Researcher: The target is the 50S ribosomal protein L7Ae from Candidatus Lokiarchaeota, and the binder is a nanobody.
Target sequence: MSYVDYDVPDALKNKVLDFVKNTVKKNGRIKKGMNECTKSIERSKAKLVVIASDISPAEIVMHLPPIAQEKKIPYVFVNTKAELGKAAEIHTPCSALAILEFDKSIEADFKEILKQTSNLRK
Starting nanobody sequence: DVQLVESGGGLVQPGGSLRLSCAASESISKFILMAWYRQGPGEQRELVAVITRLGFARYADSVKGRFTISRDNAKNMVYLLMSNLRPEDTAVYYCNRINGGPWGQGTQVTVSS

Predicted starting complex, target first:
């Protein structure tokens, strides 16, 4: 059983990476790394969870999809921890992150991401 | 280290059902995920089901719709209800937390006509 439990089209992966970049640029709030992401989900603070698809061993992040589903928090996959780290403007790979707050100017992009992820998980 | 004792395995005909139990030596309520794994003859151990602290479950495609994982945090028990069993479900079944160890002895499930 893989922790990547649905396929994400490349166009949506790119939208997600752009949304992460724009959240950072517009002084939004992101929690980076598996531990902070887990806390944000359990406390129902996360609005979107972004997970890299190249994590080994998978057990590091395997709990993130099911706890996000339990809390009804959307989650989405991108290709690599390197590109996710770059999108978050850090100089290290990022296995997972949670978006907690973002500027209203990008709310439409957020809603489109939610719509597309919801359709894919059906 | 958490000690795990699996039980409930046996010999069953195809289409049959079994209920596996896993008794843990300490509270499982602190573990975000509990899981059932299986290891068939000459195969690597594979994950078949996981369950969150509050009961949200996920399954491997090969068992989806046939197996049901549950956990009782108060009794420190994890269960696997297996229905419509097939010969390819023959394996030693283990429970554990994700990224956990050490393993218990497991319980043998044999499905043969």
């Amino acid at each position: 059983m893989s922790y990547v439990d649905y396929d994400v089209p490349d166009a949506l992966k790119n939208k997600v990476l752009d949304f992460v970049k724009n959240t950072v640029k517009k002084n939004g709030r992101i929690k980076k790394g598996m531990n902070e992401c887990t806390k944000s989900i359990e406390r129902s603070k996360a609005k979107l969870v972004v997970i890299a698809s190249d994590i080994s061993p998978a057990e590091i992040v395997m709990h993130l999809p099911p706890i996000a589903q339990e809390k009804k928090i959307p989650y989405v996959f991108v290709n690599t921890k390197a590109e996710l780290g770059k999108a978050a403007e850090i100089h290290t790979p990022c296995s997972a992150l949670a978006i907690l707050e973002f500027d209203k100017s990008i709310e439409a992009d957020f809603k489109e991401i939610l719509k597309q992820t919801s359709n894919l998980r059906k | 280290d958490v000690q795990l004792v699996e039980s409930g395995g046996g010999l069953v005909q195809p289409g049959g059902s079994l209920r596996l139990s896993c008794a843990a030596s300490e509270s499982i309520s602190k573990f975000i995920l509990m899981a059932w794994y299986r290891q068939g003859p000459g195969e690597q151990r594979e994950l078949v089901a996981v369950i969150t602290r509050l009961g949200f479950a996920r399954y491997a495609d090969s068992v989806k719709g046939r197996f049901t994982i549950s956990r009782d945090n108060a009794k420190n028990m994890v269960y696997l209800l297996m229905s419509n069993l097939r010969p390819e479900d023959t394996a030693v079944y283990y429970c554990n937390r994700i990224n956990g160890g050490p393993w218990g002895q497991g319980t043998q499930v044999t499905v043969s006509s």
All structures and binding outcomes discussed here are computed, and none has been measured.

Researcher: Counting straight along the nanobody chain, Arg58 sits in CDR2. What does the R58F mutation do to the starting design?

Modeller: R58F is predicted to weaken binding, so Arg58 stays. In the starting design, Arg58 hydrogen-bonds to the backbone of the target's Ser2 and lies against the target's Asp5 and Pro66. The model can't place Phe58 reliably, so its replacement contacts are unknown. A plausible reason is bulk: the large, rigid ring may be hard to fit here.

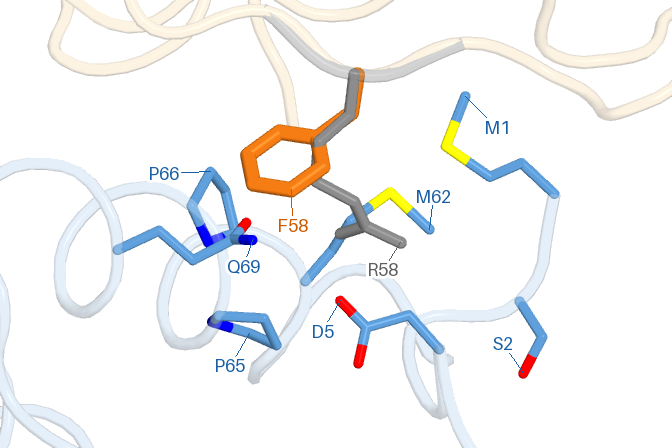
R58F in close-up, with the old side chain gray, the new one orange and target residues including Ser2, Asp5 and Pro66 blue; the mutant is laid onto the earlier pose. Dashes in these pictures mark polar contacts in a single prediction; the description keeps to bonds found in a majority of the models.

Researcher: Ile98 is in CDR3, against the target's Glu59. How does I98F fare?

Modeller: Predicted affinity is higher, and I98F becomes the current lead. The whole pose shifts. Phe98 now rests on the target's His63 instead of Glu59, while the binder's Ile32 and Leu33 reach the target's Ile67. There are costs: the salt bridge from the binder's Arg53 to the target's Glu42 disappears, and the binder's Glu46 ends up near Glu59, a like charge. The gain probably reflects an aromatic ring suiting His63 better than it would an acidic residue.

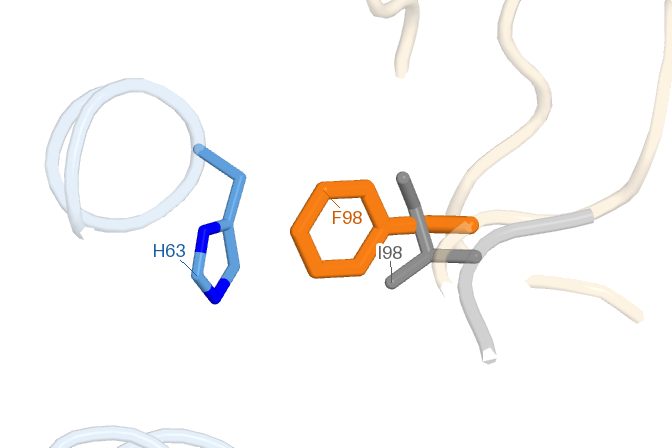
I98F beside the target's His63, with the old binder laid onto the new pose.

Researcher: Next is Thr52 in CDR2, tested as T52W. What changes?

Modeller: T52W is predicted to impair binding severely, and the current lead keeps Thr52. That threonine is small, touches the target's Pro66 and Ile67, and hydrogen-bonds to the target's Glu70. Trp52 has no dependable modelled position. Tryptophan is much larger, so crowding is the likely problem, though the model doesn't show where a clash would fall.

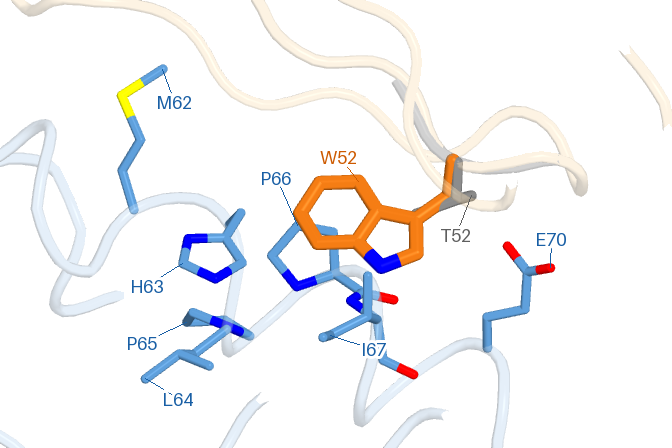
T52W laid onto the earlier pose, near the target's Pro66, Ile67 and Glu70.

Researcher: Consider a triple mutant, I28L/R58A/F98L. Ile28 is in CDR1 and has no steady contact with the target. What is the result?

Modeller: The combination is computed to be strongly unfavorable, so none of its mutations is kept. In the shifted pose, Arg58 forms a salt bridge with the target's Asp5, hydrogen-bonds to Gln69 and lies on Pro66, while Phe98 covers His63. None of the three new side chains is placed with confidence. Losing the aromatic ring at position 98 may contribute, but this mutant alone can't assign the blame.

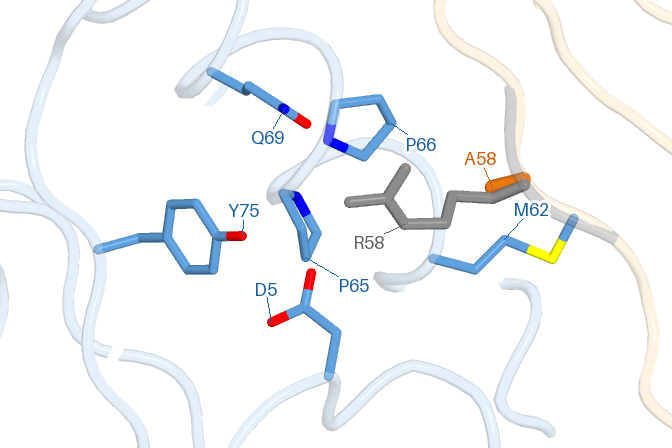
R58A from the triple mutant, laid onto the earlier pose, with target residues including Asp5, Pro66 and Gln69.

Researcher: And L33V/L54Y/Y59I? Leu33 is in CDR1, the other two in CDR2.

Modeller: This mutant is also predicted to weaken binding by a large margin, and the current lead is unchanged. Before mutation, Leu33 sits against the target's His63 and Ile67. Leu54 lies along Glu70 and hydrogen-bonds to it through its own backbone, and Tyr59 only grazes Ser2 and Met62. The model gives no trustworthy placement for any replacement. All three mutations change size or polarity, and their effects can't be separated here.

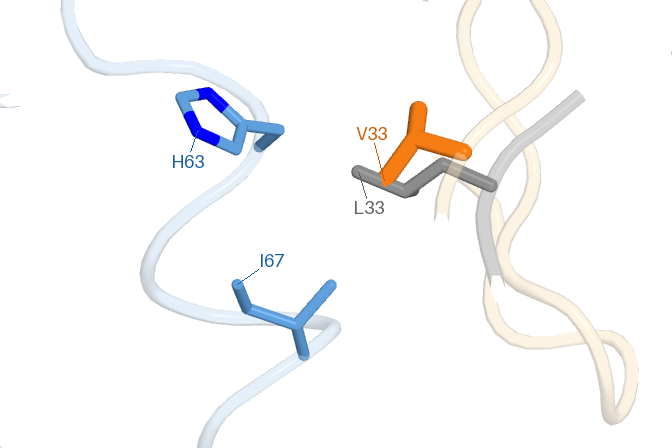
L33V near the target's His63 and Ile67.

Researcher: What about Tyr59 by itself, as Y59F?

Modeller: Predicted affinity is essentially unchanged, and Tyr59 is retained. Phe59 still has only a marginal contact with the target's Met62, and the faint touch on Ser2 is gone. Elsewhere, the binder's Lys64 loses its hydrogen bond to the backbone of Ser2. Removing one hydroxyl from a side chain at the edge of the interface probably matters little.

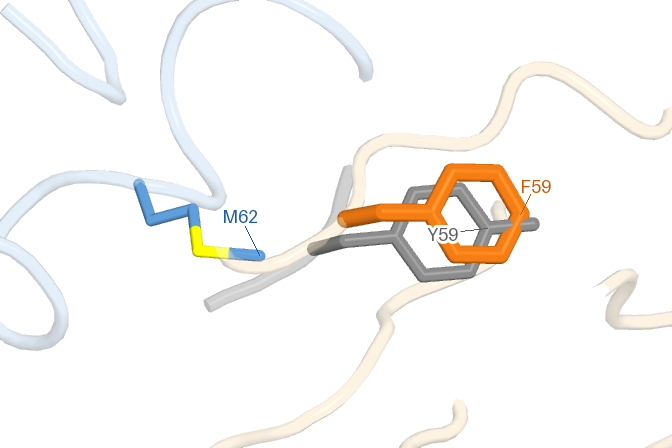
Y59F near the target's Met62.

Researcher: R58A appeared in the first triple mutant. What does it do alone?

Modeller: Alone, R58A is predicted to improve binding, and it joins I98F in the current lead. Ala58 keeps contact with the target's Pro66 but gives up the salt bridge to Asp5 and the hydrogen bond to Gln69. The contact list therefore doesn't explain the gain. One possibility is that a small, uncharged side chain sits more easily against Pro66. The result also means that the triple mutant's failure needs I28L, F98L or their combination with R58A.

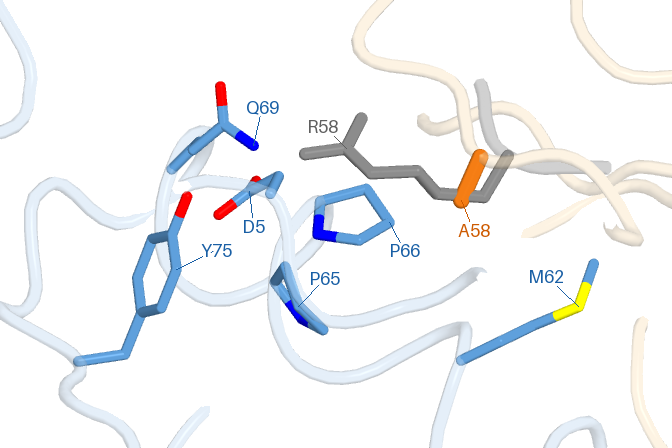
R58A alone, with target residues including Asp5, Pro66 and Gln69.

Researcher: Phe56 in CDR2 lies over the target's Pro66, Gln69 and Glu70. How does F56Y compare?

Modeller: F56Y is computed to be unfavorable, so Phe56 remains in the current lead. Tyr56 touches the same three target residues, and the contacts don't reveal why it does worse. The mutation only adds a hydroxyl to the ring. Its polarity may carry a small cost in this setting, but that is a guess.

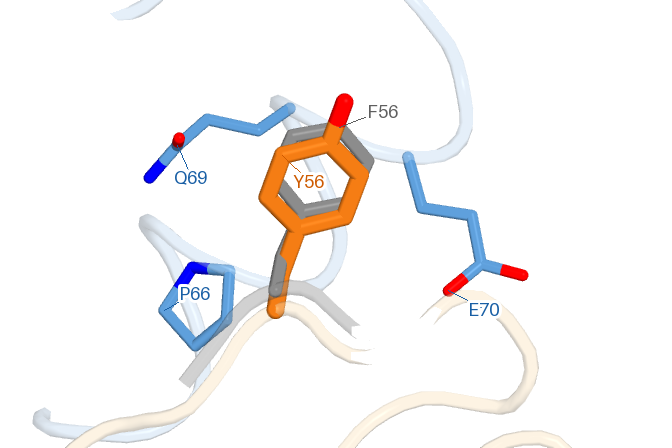
F56Y over the target's Pro66, Gln69 and Glu70.

Researcher: Now L33Y/V50H/T52I. Val50 is in CDR2, facing the target's Met62 and His63. What is predicted?

Modeller: Predicted affinity is much lower, and none of these mutations is adopted. The current lead has Leu33 on His63 and Ile67, Val50 on Met62 and His63, and Thr52 on Pro66, Ile67 and Glu70 with a hydrogen bond to Glu70. No replacement gets a confident position. T52I removes the hydroxyl that could maintain that hydrogen bond, but the mutant doesn't show how much each mutation contributes.

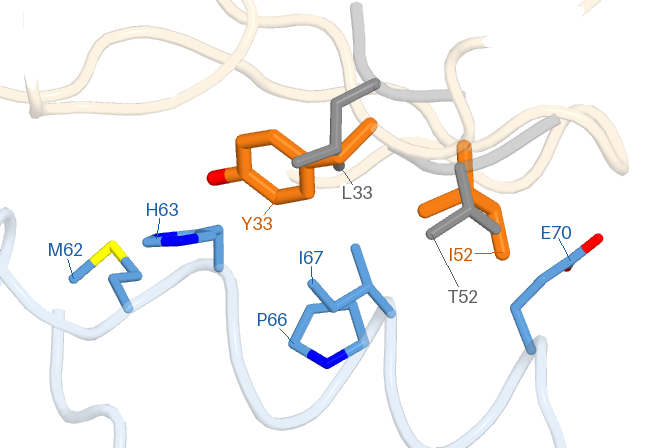
L33Y and T52I near target residues including His63, Pro66, Ile67 and Glu70.

Researcher: Take Leu33 alone, then, as L33Q.

Modeller: L33Q is predicted to impair binding greatly, and Leu33 stays. Gln33 remains against the target's Ile67, and its side chain gains a hydrogen bond to the backbone of His63. That gain doesn't compensate in the prediction. The likely reason is polarity: glutamine's amide is a poorer partner for greasy Ile67 than leucine is.

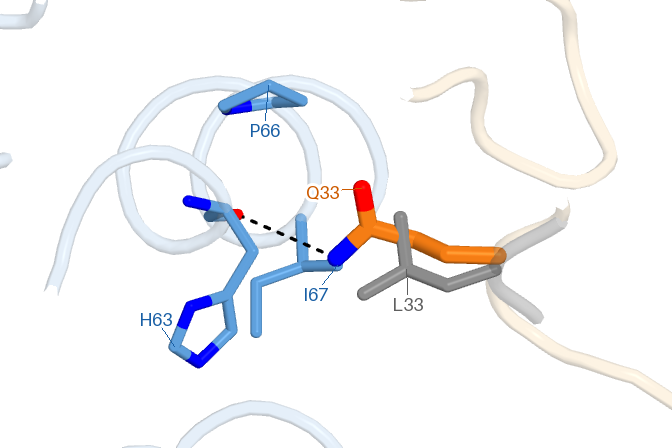
L33Q near the target's His63, Pro66 and Ile67.

Researcher: V50H was part of the previous triple mutant. What happens when it is made alone?

Modeller: It is computed to be highly unfavorable even by itself, so the current lead retains Val50. His50 still touches the target's Met62 and His63, but the binder's Ile32 loses its contact with the target's Glu42. That one loss hardly accounts for so large a drop. A bulkier, more polar side chain may simply suit this spot less well than compact, greasy valine.

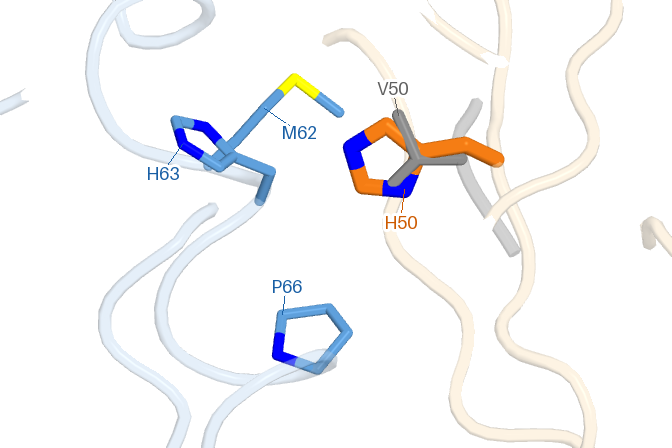
V50H near the target's Met62, His63 and Pro66.

Researcher: T52V replaces threonine with a side chain of nearly the same size. Does that matter?

Modeller: It does: T52V is predicted to weaken binding sharply, and Thr52 is kept. Val52 touches the target's Pro66, Ile67 and Glu70 just as Thr52 does, but the hydrogen bond to Glu70 is gone. The binder's Arg53 picks up a salt bridge with Glu70, yet the prediction still falls. Since the shape barely changes, the missing hydroxyl is the most likely cause.

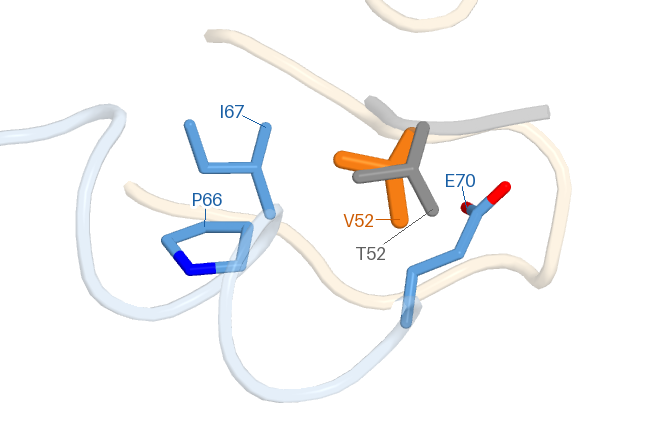
T52V near the target's Pro66, Ile67 and Glu70.

Researcher: And L54Y without its earlier companions?

Modeller: Predicted affinity is far lower, and Leu54 stays in the current lead. Leu54 lies against the target's Glu70 and hydrogen-bonds to it through the binder backbone. Tyr54 can't be positioned with confidence, so the fate of those contacts is unclear. Its larger ring may be difficult to fit. L54Y could thus account for much of the earlier triple mutant's failure, although that test was made with Arg58 still present.

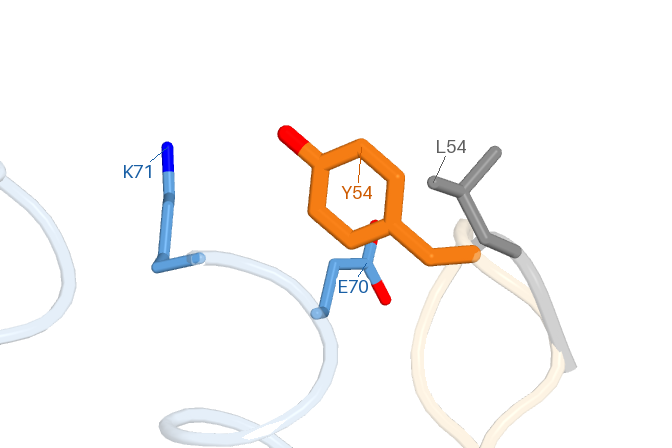
L54Y laid onto the earlier pose, near the target's Glu70 and Lys71.

Researcher: The next mutant combines I32L/L54H/F56Y. Ile32, in CDR1, touches the target's Glu42 and Ile67. How does the set perform?

Modeller: Together, these mutations are predicted to strengthen binding, and all three enter the current lead. Leu32 keeps Glu42 and Ile67 and extends to the target's Glu70 and Lys71. His54 preserves the backbone hydrogen bond to Glu70 and adds one from its side chain, a reasonable match between a polar ring and an acidic residue. Tyr56 holds the same contacts as Phe56, while Arg53 loses a backbone hydrogen bond to Glu70. F56Y alone was unfavorable, so the gain likely depends on I32L, L54H or the combination; the mutant can't say which.

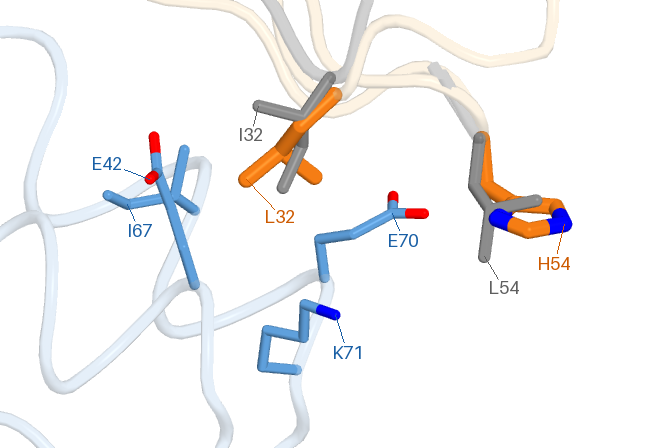
I32L and L54H near the target's Glu42, Ile67, Glu70 and Lys71.

Researcher: With Tyr56 now in place, what does Y56M do?

Modeller: Y56M is predicted to impair binding, so Tyr56 remains. Met56 still lies on the target's Pro66 and Gln69 but no longer reaches Glu70. Methionine is greasy but flexible and has no ring, so the loss of a flat aromatic surface is a plausible explanation.

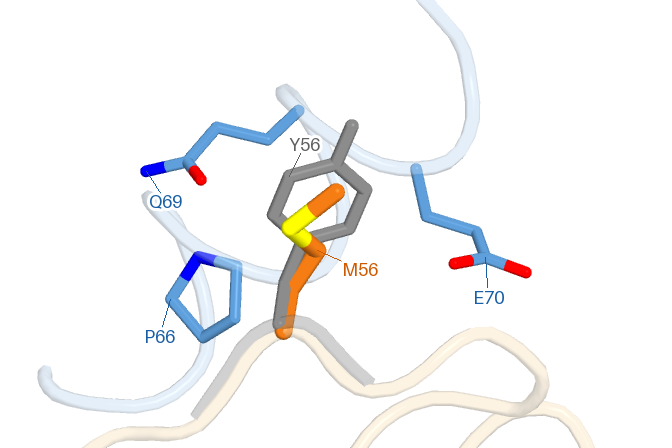
Y56M near the target's Pro66, Gln69 and Glu70.

Researcher: Back to Leu33, this time as L33N. What does the model show?

Modeller: L33N is computed to be very unfavorable, and Leu33 is kept. Asn33 hydrogen-bonds to the target's Glu42 but leaves His63 and Ile67. The neighboring Leu32 also loses Ile67, Glu70 and Lys71, keeping only Glu42. Swapping a greasy side chain for a short polar one probably undoes the packing around Ile67.

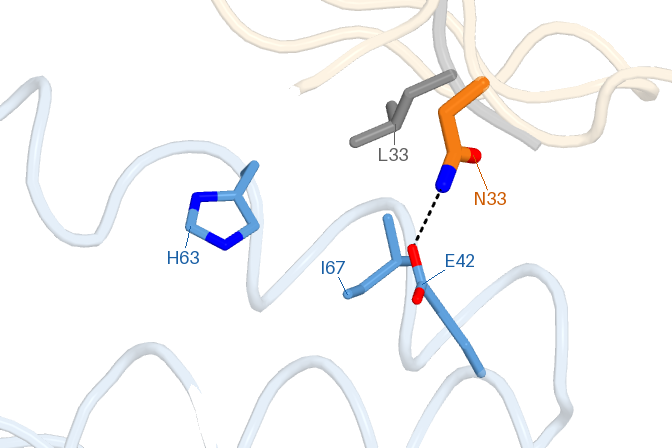
L33N near the target's Glu42, His63 and Ile67.

Researcher: Which design is best overall, and what does it carry?

Modeller: The best is the I32L/L54H/F56Y mutant built on I98F and R58A. Its predicted affinity is far higher than the starting design's, and its modelled interface is confident.
Final nanobody sequence: DVQLVESGGGLVQPGGSLRLSCAASESISKFLLMAWYRQGPGEQRELVAVITRHGYAAYADSVKGRFTISRDNAKNMVYLLMSNLRPEDTAVYYCNRFNGGPWGQGTQVTVSS

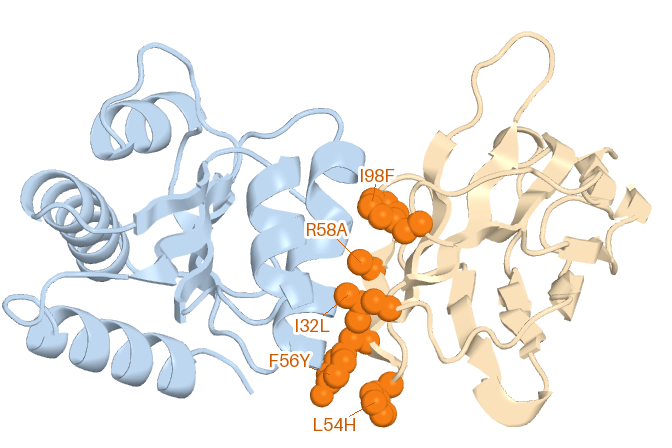
The whole final complex, with the target pale blue, the binder pale orange and the side chains that differ from the start shown as orange spheres.

Researcher: What does this target want from a binder?

Modeller: The predictions favor a greasy core over the target's helical surface, bordered by well-placed polar contacts to Glu70. At position 33, keep leucine against His63 and Ile67; glutamine and asparagine each fare much worse, even with new hydrogen bonds. Position 50 favors compact valine over histidine beside Met62 and His63.

Position 52 needs to be small and able to hydrogen-bond to Glu70. Threonine does both, whereas valine loses the bond and tryptophan is probably too large. At position 54, tyrosine is best avoided. Histidine looks promising because it can bond to Glu70, but its benefit, like that of leucine at 32, is seen only in a combined mutant.

Position 56 favors an aromatic ring over Pro66, Gln69 and Glu70. Phenylalanine beats tyrosine in one background, tyrosine beats methionine in another, and phenylalanine hasn't been retested in the final design. Position 58 favors small alanine against Pro66, even at the cost of arginine's polar contacts, while phenylalanine does poorly in the starting pose. At position 98, phenylalanine over His63 is preferred to isoleucine; leucine appears only in a failed combination, so it remains unresolved. Tyr59 is peripheral, and losing its hydroxyl changes little.

The broader lesson is that an added hydrogen bond doesn't reliably repay lost greasy packing, and a preserved contact doesn't guarantee preserved predicted affinity.